The binder covered a surface of the antitoxin HicB from Subtercola boreus made up of several strands, their neighboring loops and one helix.

Target sequence: MIYRVEIGLDGDTWVADVTNLPGAHTFARSLVSLDHSVREAIALVLDISNEATLEIEYSYEKVPAVVKVAAELGAERRANDARVKRLQAETSERARELTAAGYSVRDIAGLLHVSPGRVSQIVNQPLSA

Starting binder, an 88-residue minibinder: MSEILEELKKLFYEDDKAFIKLALKLSRSDLVDVMEEIKKELEEEYELKKNSESEELRKEYEKYRKEMKKKILRLFEKYREEKERRRR

Modelled complex:
Amino acid sequence: MIYRVEIGLDGDTWVADVTNLPGAHTFARSLVSLDHSVREAIALVLDISNEATLEIEYSYEKVPAVVKVAAELGAERRANDARVKRLQAETSERARELTAAGYSVRDIAGLLHVSPGRVSQIVNQPLSA
Amino acid sequence: MSEILEELKKLFYEDDKAFIKLALKLSRSDLVDVMEEIKKELEEEYELKKNSESEELRKEYEKYRKEMKKKILRLFEKYREEKERRRR
Repeated sequence: MIYRVEIGLDGDTWVADVTNLPGAHTFARSLVSLDHSVREAIALVLDISNEATLEIEYSYEKVPAVVKVAAELGAERRANDARVKRLQAETSERARELTAAGYSVRDIAGLLHVSPGRVSQIVNQPLSA
Repeated sequence: MSEILEELKKLFYEDDKAFIKLALKLSRSDLVDVMEEIKKELEEEYELKKNSESEELRKEYEKYRKEMKKKILRLFEKYREEKERRRR
């Protein structure tokens, strides 16, 4: 189940309302600690002890526009960072797979759109330092 | 912590209605400071208890800790409701 949390800002305090769980309203001094407080509040209302696995969707419709724009940009940056990390892992996997299948470093580099030096680094890297 | 914020923290444990009444006269920042301090104290005591040789004492304090954290949520909600009512 995905819990929907509306973020607000009241003075110097972040507030959060879990819109699909009555009684789960909380606060924190920072957004980092607010995520912790939200998970704890949901766990307390539901009387569960494993809040780390909760799926939460944050909404910023009640904060000033400059804050909402910044939050949206931050979300885009996090998604892009995750995509880059996934593509790097997939590139390494494909480079090792193609090497095992007998393709040349030059051709692997061309297929994966990386430098031949990067391909050599990937396939020659020892598993331990 | 100021003398008035120490009184607010004391009322949290002793008298919910008095707690709300005093909290409404203070800033939201002051209320949050007191509630954060209460949470910090509950966690510190939990850390002491979890190394205890008594399983019964650990379970009893964990129940108390959960109840006090639920009280923080309940009083924060009641504070917000009362503040909204006074704006009408």

The target's strands presented Phe27 between the charged Asp10 and Asp17, a loop carried Arg29, and the helix presented Glu40, Ala41 and Leu44. The binder faced them with helices 3 and 4. All structures and binding effects here were computational judgments, not measurements. Each candidate carried mutations to the template, the best binder so far, which at first was the starting design.

## Candidate 1: S29D+L73I+R80Y

Binder Ser29 hydrogen-bonded to target Arg29, Leu73 packed against the target's Ala41 and Leu44, and Arg80 formed a salt bridge with target Asp17. In the predictions, these mutations appeared to compromise binding. No reliable arrangement of the complex emerged, so the cause remained open.

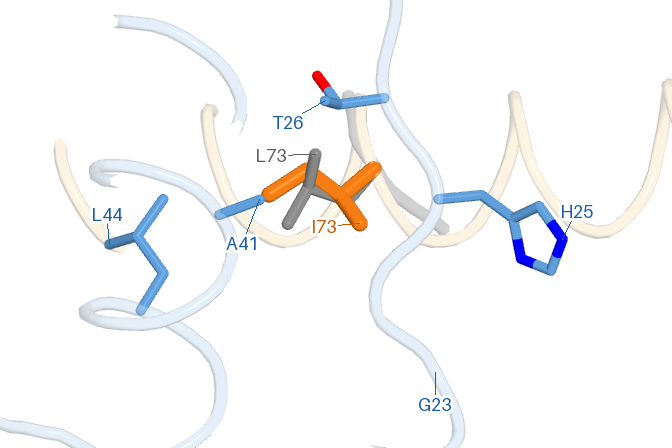
L73I near target His25, Ala41 and Leu44, with the old side chain gray, the new one orange and target residues blue. Throughout, dashed lines are the polar contacts of just the one model drawn; the description keeps to bonds found in a majority of the models.

## Candidate 2: E77A

Binder Glu77 rested against target His25. With E77A, the complex was expected to form about as readily. Alanine scarcely reached the histidine, suggesting that this contact contributed little.

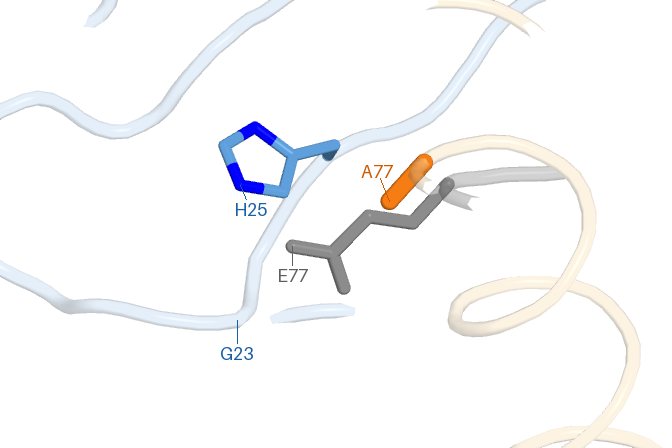
E77A near target Gly23 and His25.

## Candidate 3: E36F

Binder Glu36 only grazed the target's Phe27 and Ala28. E36F was predicted to be probably indistinguishable from the template. The new ring packed against both residues, but binder Leu73 lost target Leu44, perhaps cancelling the gain.

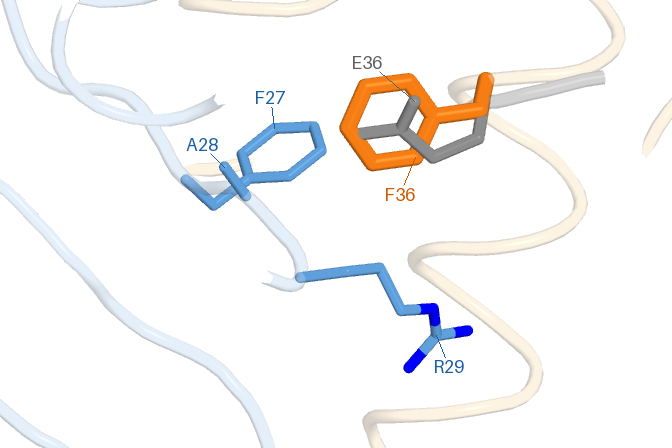
E36F near target Phe27, Ala28 and Arg29.

## Candidate 4: S29W

Binder Ser29 made side-chain and backbone hydrogen bonds with target Arg29. With S29W, the modelled complex seemed more loosely bound. Its geometry was uncertain, but tryptophan may have been too bulky beside this loop.

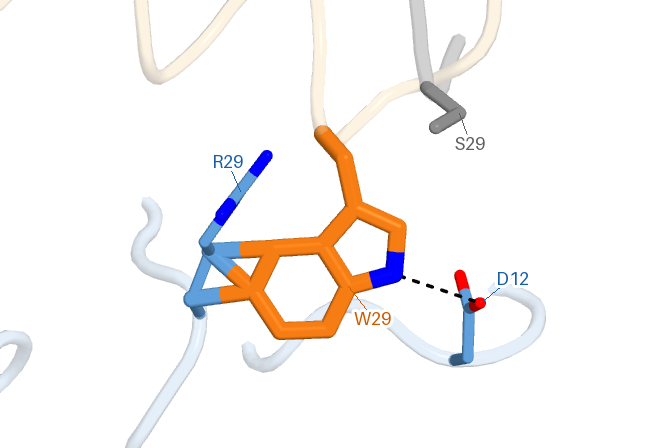
S29W near target Asp12 and Arg29.

## Candidate 5: S29E+V32Q+F76Y

Besides Ser29, these mutations replaced binder Val32, which touched target Thr13, Phe27 and Arg29, and binder Phe76, which touched target Thr26 and Phe27. Their predicted effect was to reduce binding. Glu29 gained a salt bridge with target Arg29, while Gln32 lost target Thr13 and Tyr76 lost target Thr26. Adding polar groups around the target's Phe27 ring may have outweighed the new charge pair.

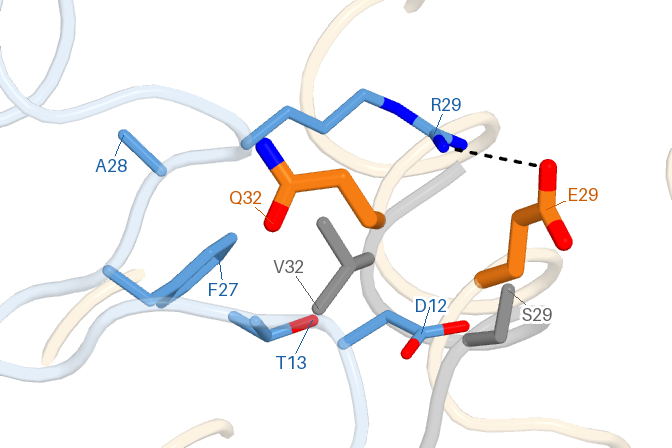
V32Q and S29E near target Asp12, Thr13, Phe27 and Arg29.

## Candidate 6: V32I+K66I+K70P

Binder Val32 sat against target Phe27 and its neighbors, and binder Lys66 and Lys70 lay against target Leu44. The combination appeared to compromise predicted binding severely. No dependable pose was found. Proline, which lacks a backbone amide hydrogen, could have disrupted helix 4, although it was not tested alone.

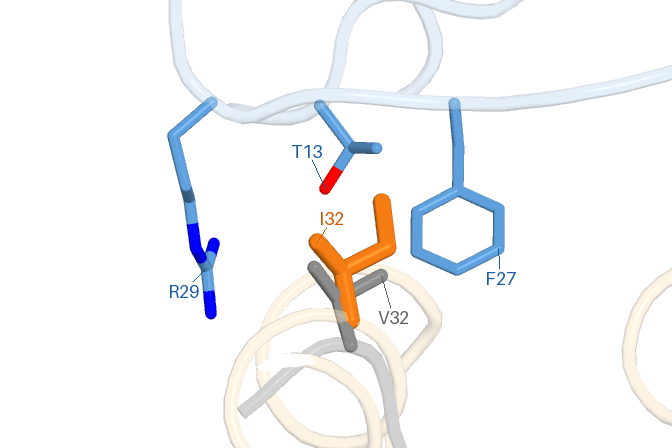
V32I, laid onto the earlier design's pose, near target Thr13, Phe27 and Arg29.

## Candidate 7: R28L+S29H+L73Y

Binder Arg28 formed a salt bridge with target Asp10, Ser29 bonded to target Arg29, and Leu73 touched target Ala41 and Leu44. With these mutations, the complex was expected to form far more readily, and this candidate became the template.

Leu28 packed against target Asp10 and Thr13. His29 both packed against and hydrogen-bonded to target Asp12 and Arg29, plausibly because its ring can donate and accept hydrogen bonds. Tyr73 additionally reached target Thr26 and Phe27 and bonded to Glu40. This candidate alone could not show which mutation mattered.

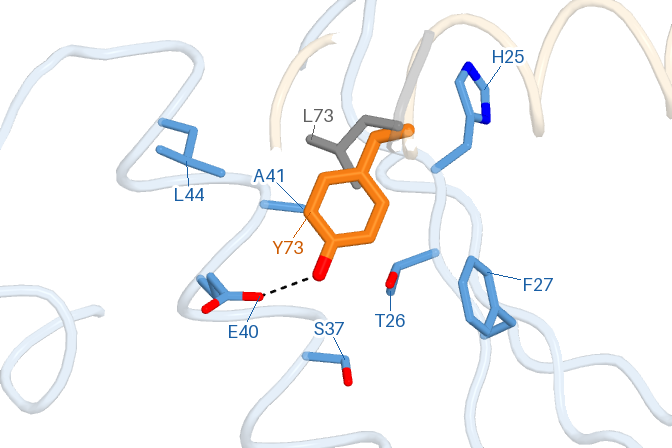
L73Y near target Thr26, Phe27, Glu40, Ala41 and Leu44.

## Candidate 8: L28I+D33Q+M35K

Binder Leu28 touched target Asp10 and Thr13, Asp33 paired with target Arg29, and Met35 lay on target Phe27. The variant was predicted to be probably looser than the template. Ile28 reached target Phe27 and Lys35 added hydrogen bonds, but Gln33 gave up the salt bridge and His29 lost part of its hold on target Arg29. Weaker engagement of that arginine was a plausible cause.

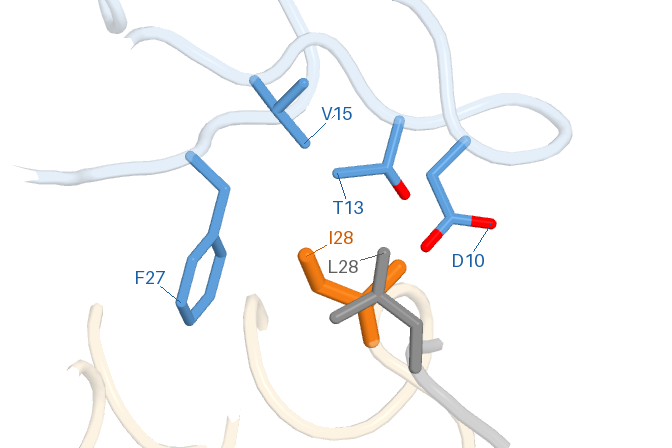
L28I near target Asp10, Thr13, Val15 and Phe27.

## Candidate 9: R80P

Binder Arg80 touched target Val15 and formed a salt bridge with Asp17. With R80P, the modelled complex seemed much more loosely bound. Both contacts vanished, and distant ones shifted too, suggesting that proline disturbed the helix as well as removing the charge.

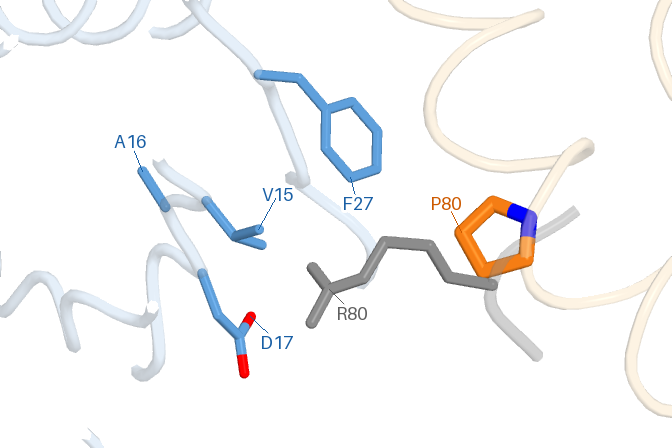
R80P near target Val15, Asp17 and Phe27.

## Candidate 10: V32M

Binder Val32 packed against target Phe27 and Arg29. The predicted effect of V32M was to reduce binding sharply. Methionine also reached target Thr13 and Ala28, but binder His29 lost its packing on target Asp12 and its backbone bond to target Arg29. The longer side chain probably displaced its neighbors.

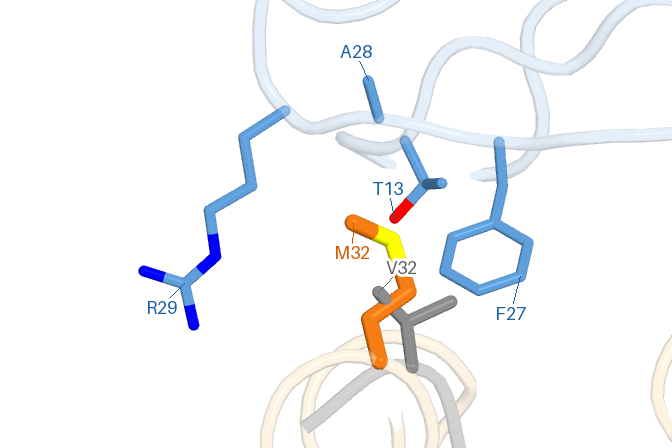
V32M near target Thr13, Phe27, Ala28 and Arg29.

## Candidate 11: V32L

This mutation added just one carbon to the same valine, between target Phe27 and Arg29. In the predictions, V32L appeared to compromise binding greatly. Leucine touched target Thr13 and Phe27 but not Arg29, and binder His29 lost packing and a hydrogen bond to that arginine. As with methionine, the site seemed too tight for a larger residue.

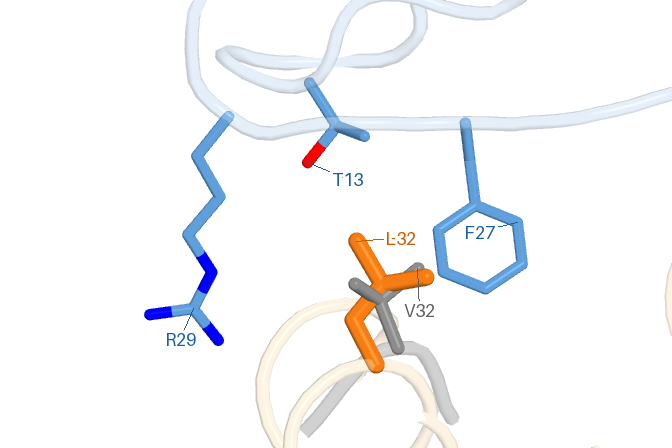
V32L near target Thr13, Phe27 and Arg29.

## Candidate 12: K69H+K70W+Y73H

Binder Lys69 formed a salt bridge with target Glu40, Lys70 touched target Leu44, and Tyr73 spanned the target's strand and helix. After these mutations, the complex was expected to form far less readily. Trp70 still touched target Leu44 and both histidines bonded to target Glu40, but His73 lost target Phe27 and Leu44. Hydrogen bonds may have been poor substitutes for the salt bridge and nonpolar packing.

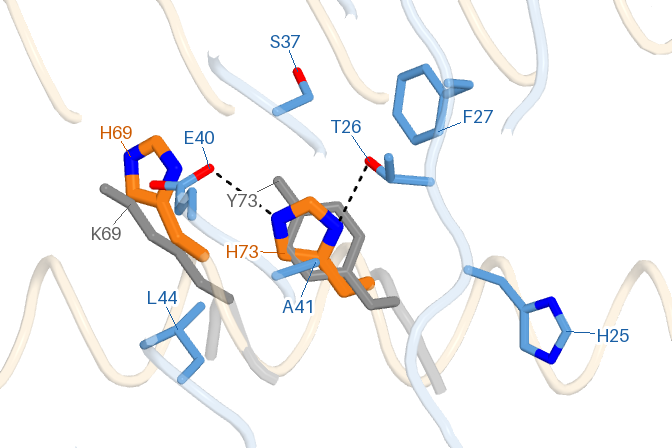
Y73H and K69H near target Thr26, Glu40, Ala41 and Leu44.

## Candidate 13: H29D+K69Y+Y73Q

Binder His29 held target Asp12 and Arg29, while Lys69 and Tyr73 both engaged target Glu40. The variant was predicted to be probably much looser than the template. Asp29 paired with target Arg29 but sat near the like-charged Asp12. Tyr69 packed against the target helix without a salt bridge, and Gln73 kept only target Ala41. As in candidate 12, losses along that helix offered a likely explanation.

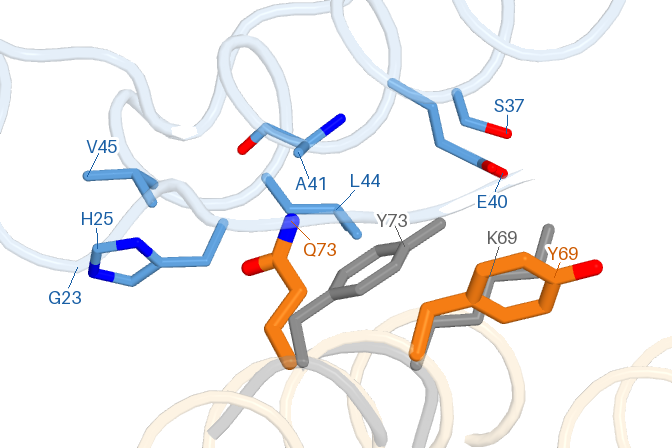
Y73Q and K69Y near target Glu40, Ala41 and Leu44.

## Candidate 14: H29T

Binder His29 provided both packing and hydrogen bonds at target Asp12 and Arg29. With H29T, the modelled complex seemed more loosely bound. Threonine kept a bond to Asp12 and the backbone bond to Arg29 but packed against neither, so it probably filled the site less well.

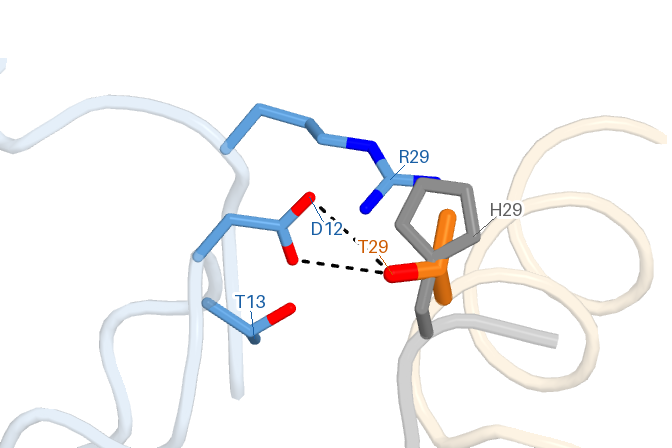
H29T near target Asp12, Thr13 and Arg29.

## Candidate 15: H29Y+K39R+I72V

Binder His29 bridged target Asp12 and Arg29, Lys39 paired with target Glu40, and Ile72 touched target Phe27. The predicted effect of the three mutations was to reduce binding greatly. Tyr29 lost target Asp12, Arg39 traded the salt bridge for a hydrogen bond to target Ser37, and Val72 kept its contact. Like tryptophan, tyrosine may have been too large at position 29.

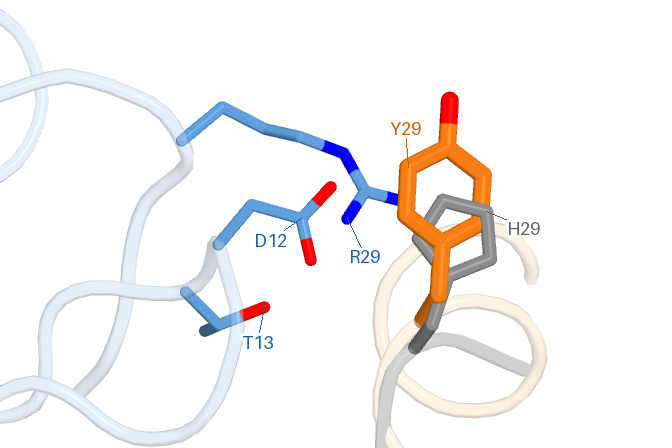
H29Y near target Asp12, Thr13 and Arg29.

## Candidate 16: L28R+F76L+R80F

Binder Leu28 touched target Asp10 and Thr13, Phe76 covered target Val15, Thr26 and Phe27, and Arg80 paired with target Asp17. These mutations appeared to compromise predicted binding severely. Arg28 regained its salt bridge with target Asp10, but Leu76 lost target Val15, and Phe80 packed on the strands without pairing with Asp17. Binder Met35 and Glu36 also left target Phe27, so the cost may have been shared.

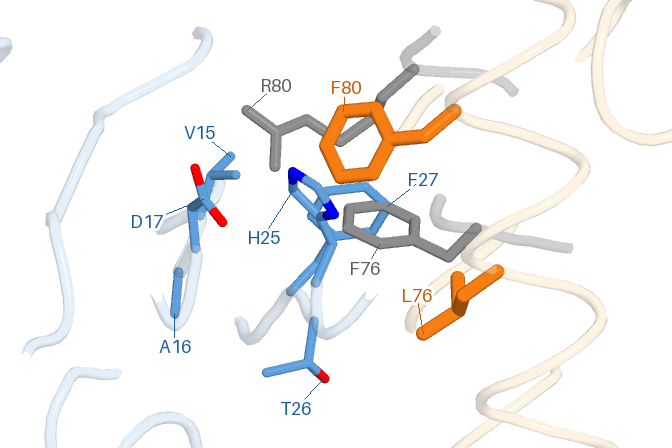
F76L and R80F near target Val15, Asp17, His25 and Phe27.

## Candidate 17: Y73L

Binder Tyr73 touched target Thr26, Phe27, Ala41 and Leu44 and bonded to Glu40. With the original leucine restored, the complex was expected to form more readily, and this candidate became the template.

Leu73 touched only target Ala41 and Leu44, while binder Lys69 gained contact with Leu44. The shorter list of contacts did not explain the result, though leucine may have fitted this nonpolar patch with less strain. The reversal showed that R28L and S29H together were enough for the predicted gain over the start.

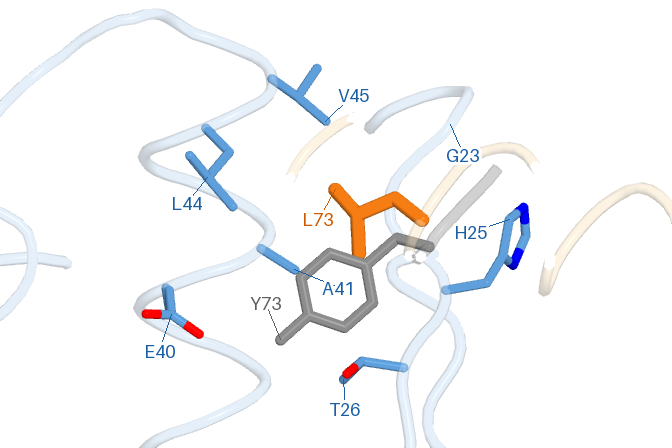
Y73L near target Thr26, Glu40, Ala41 and Leu44.

## Candidate 18: H29D+I72V+R88Q

Binder His29 held target Asp12 and Arg29, Ile72 touched target Phe27, and Arg88 made no lasting contact. The variant was predicted to be probably indistinguishable from the template, which was retained. Val72 still touched target Phe27, and Gln88 stayed clear. Asp29 lost target Arg29 and lay near the like-charged Asp12, but new hydrogen bonds to target Thr13 and the Asp12 backbone may have compensated. This suggested that H29D and I72V were not the main problems in earlier combinations.

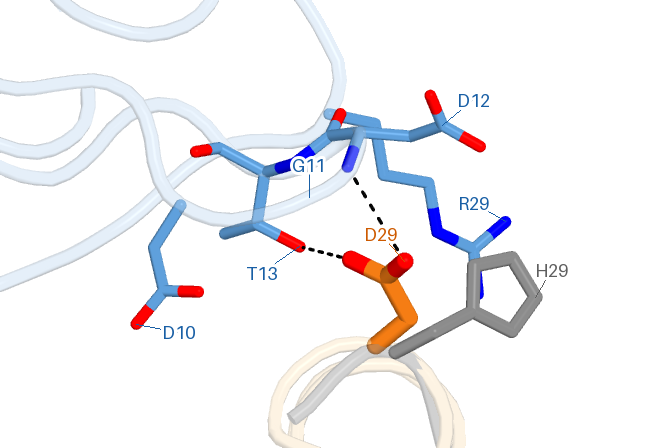
H29D near target Asp10, Asp12, Thr13 and Arg29.

## The final design and the target's preferences

The best design was candidate 17, which differed from the start only by R28L+S29H. It had a confidently modelled interface and was predicted to bind far better than the starting binder.

Final sequence: MSEILEELKKLFYEDDKAFIKLALKLSLHDLVDVMEEIKKELEEEYELKKNSESEELRKEYEKYRKEMKKKILRLFEKYREEKERRRR

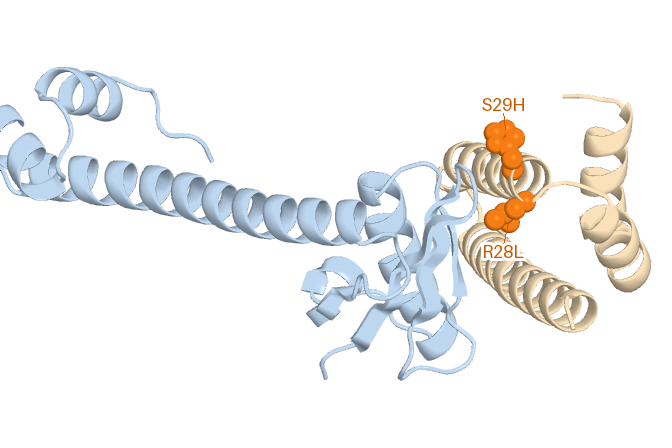
The whole final complex, with the target pale blue, the binder pale orange and side chains differing from the start as orange spheres.

Around target Asp10, Asp12, Thr13 and Arg29, the predictions favored leucine at binder position 28 together with a medium-sized hydrogen-bonding residue at 29. Histidine served well there, and aspartate was tolerated in one combination. Position 32 favored compact valine, which joined binder Met35, Ile72 and Phe76 in a nonpolar cover over target Phe27. Against target Ala41 and Leu44, position 73 favored leucine over tyrosine.

The favored designs also kept salt bridges from binder Asp33, Lys69 and Arg80 to target Arg29, Glu40 and Asp17, respectively, although none was tested in isolation by a helix-compatible mutation. Binder positions 36 and 77 tolerated the changes tried. The predictions argued against proline in helix 4, larger residues at 32, and threonine or large aromatics at 29, and, less directly, against histidine or glutamine at 73. Extra contacts were no guarantee of a predicted gain, especially when they came at a neighbor's expense.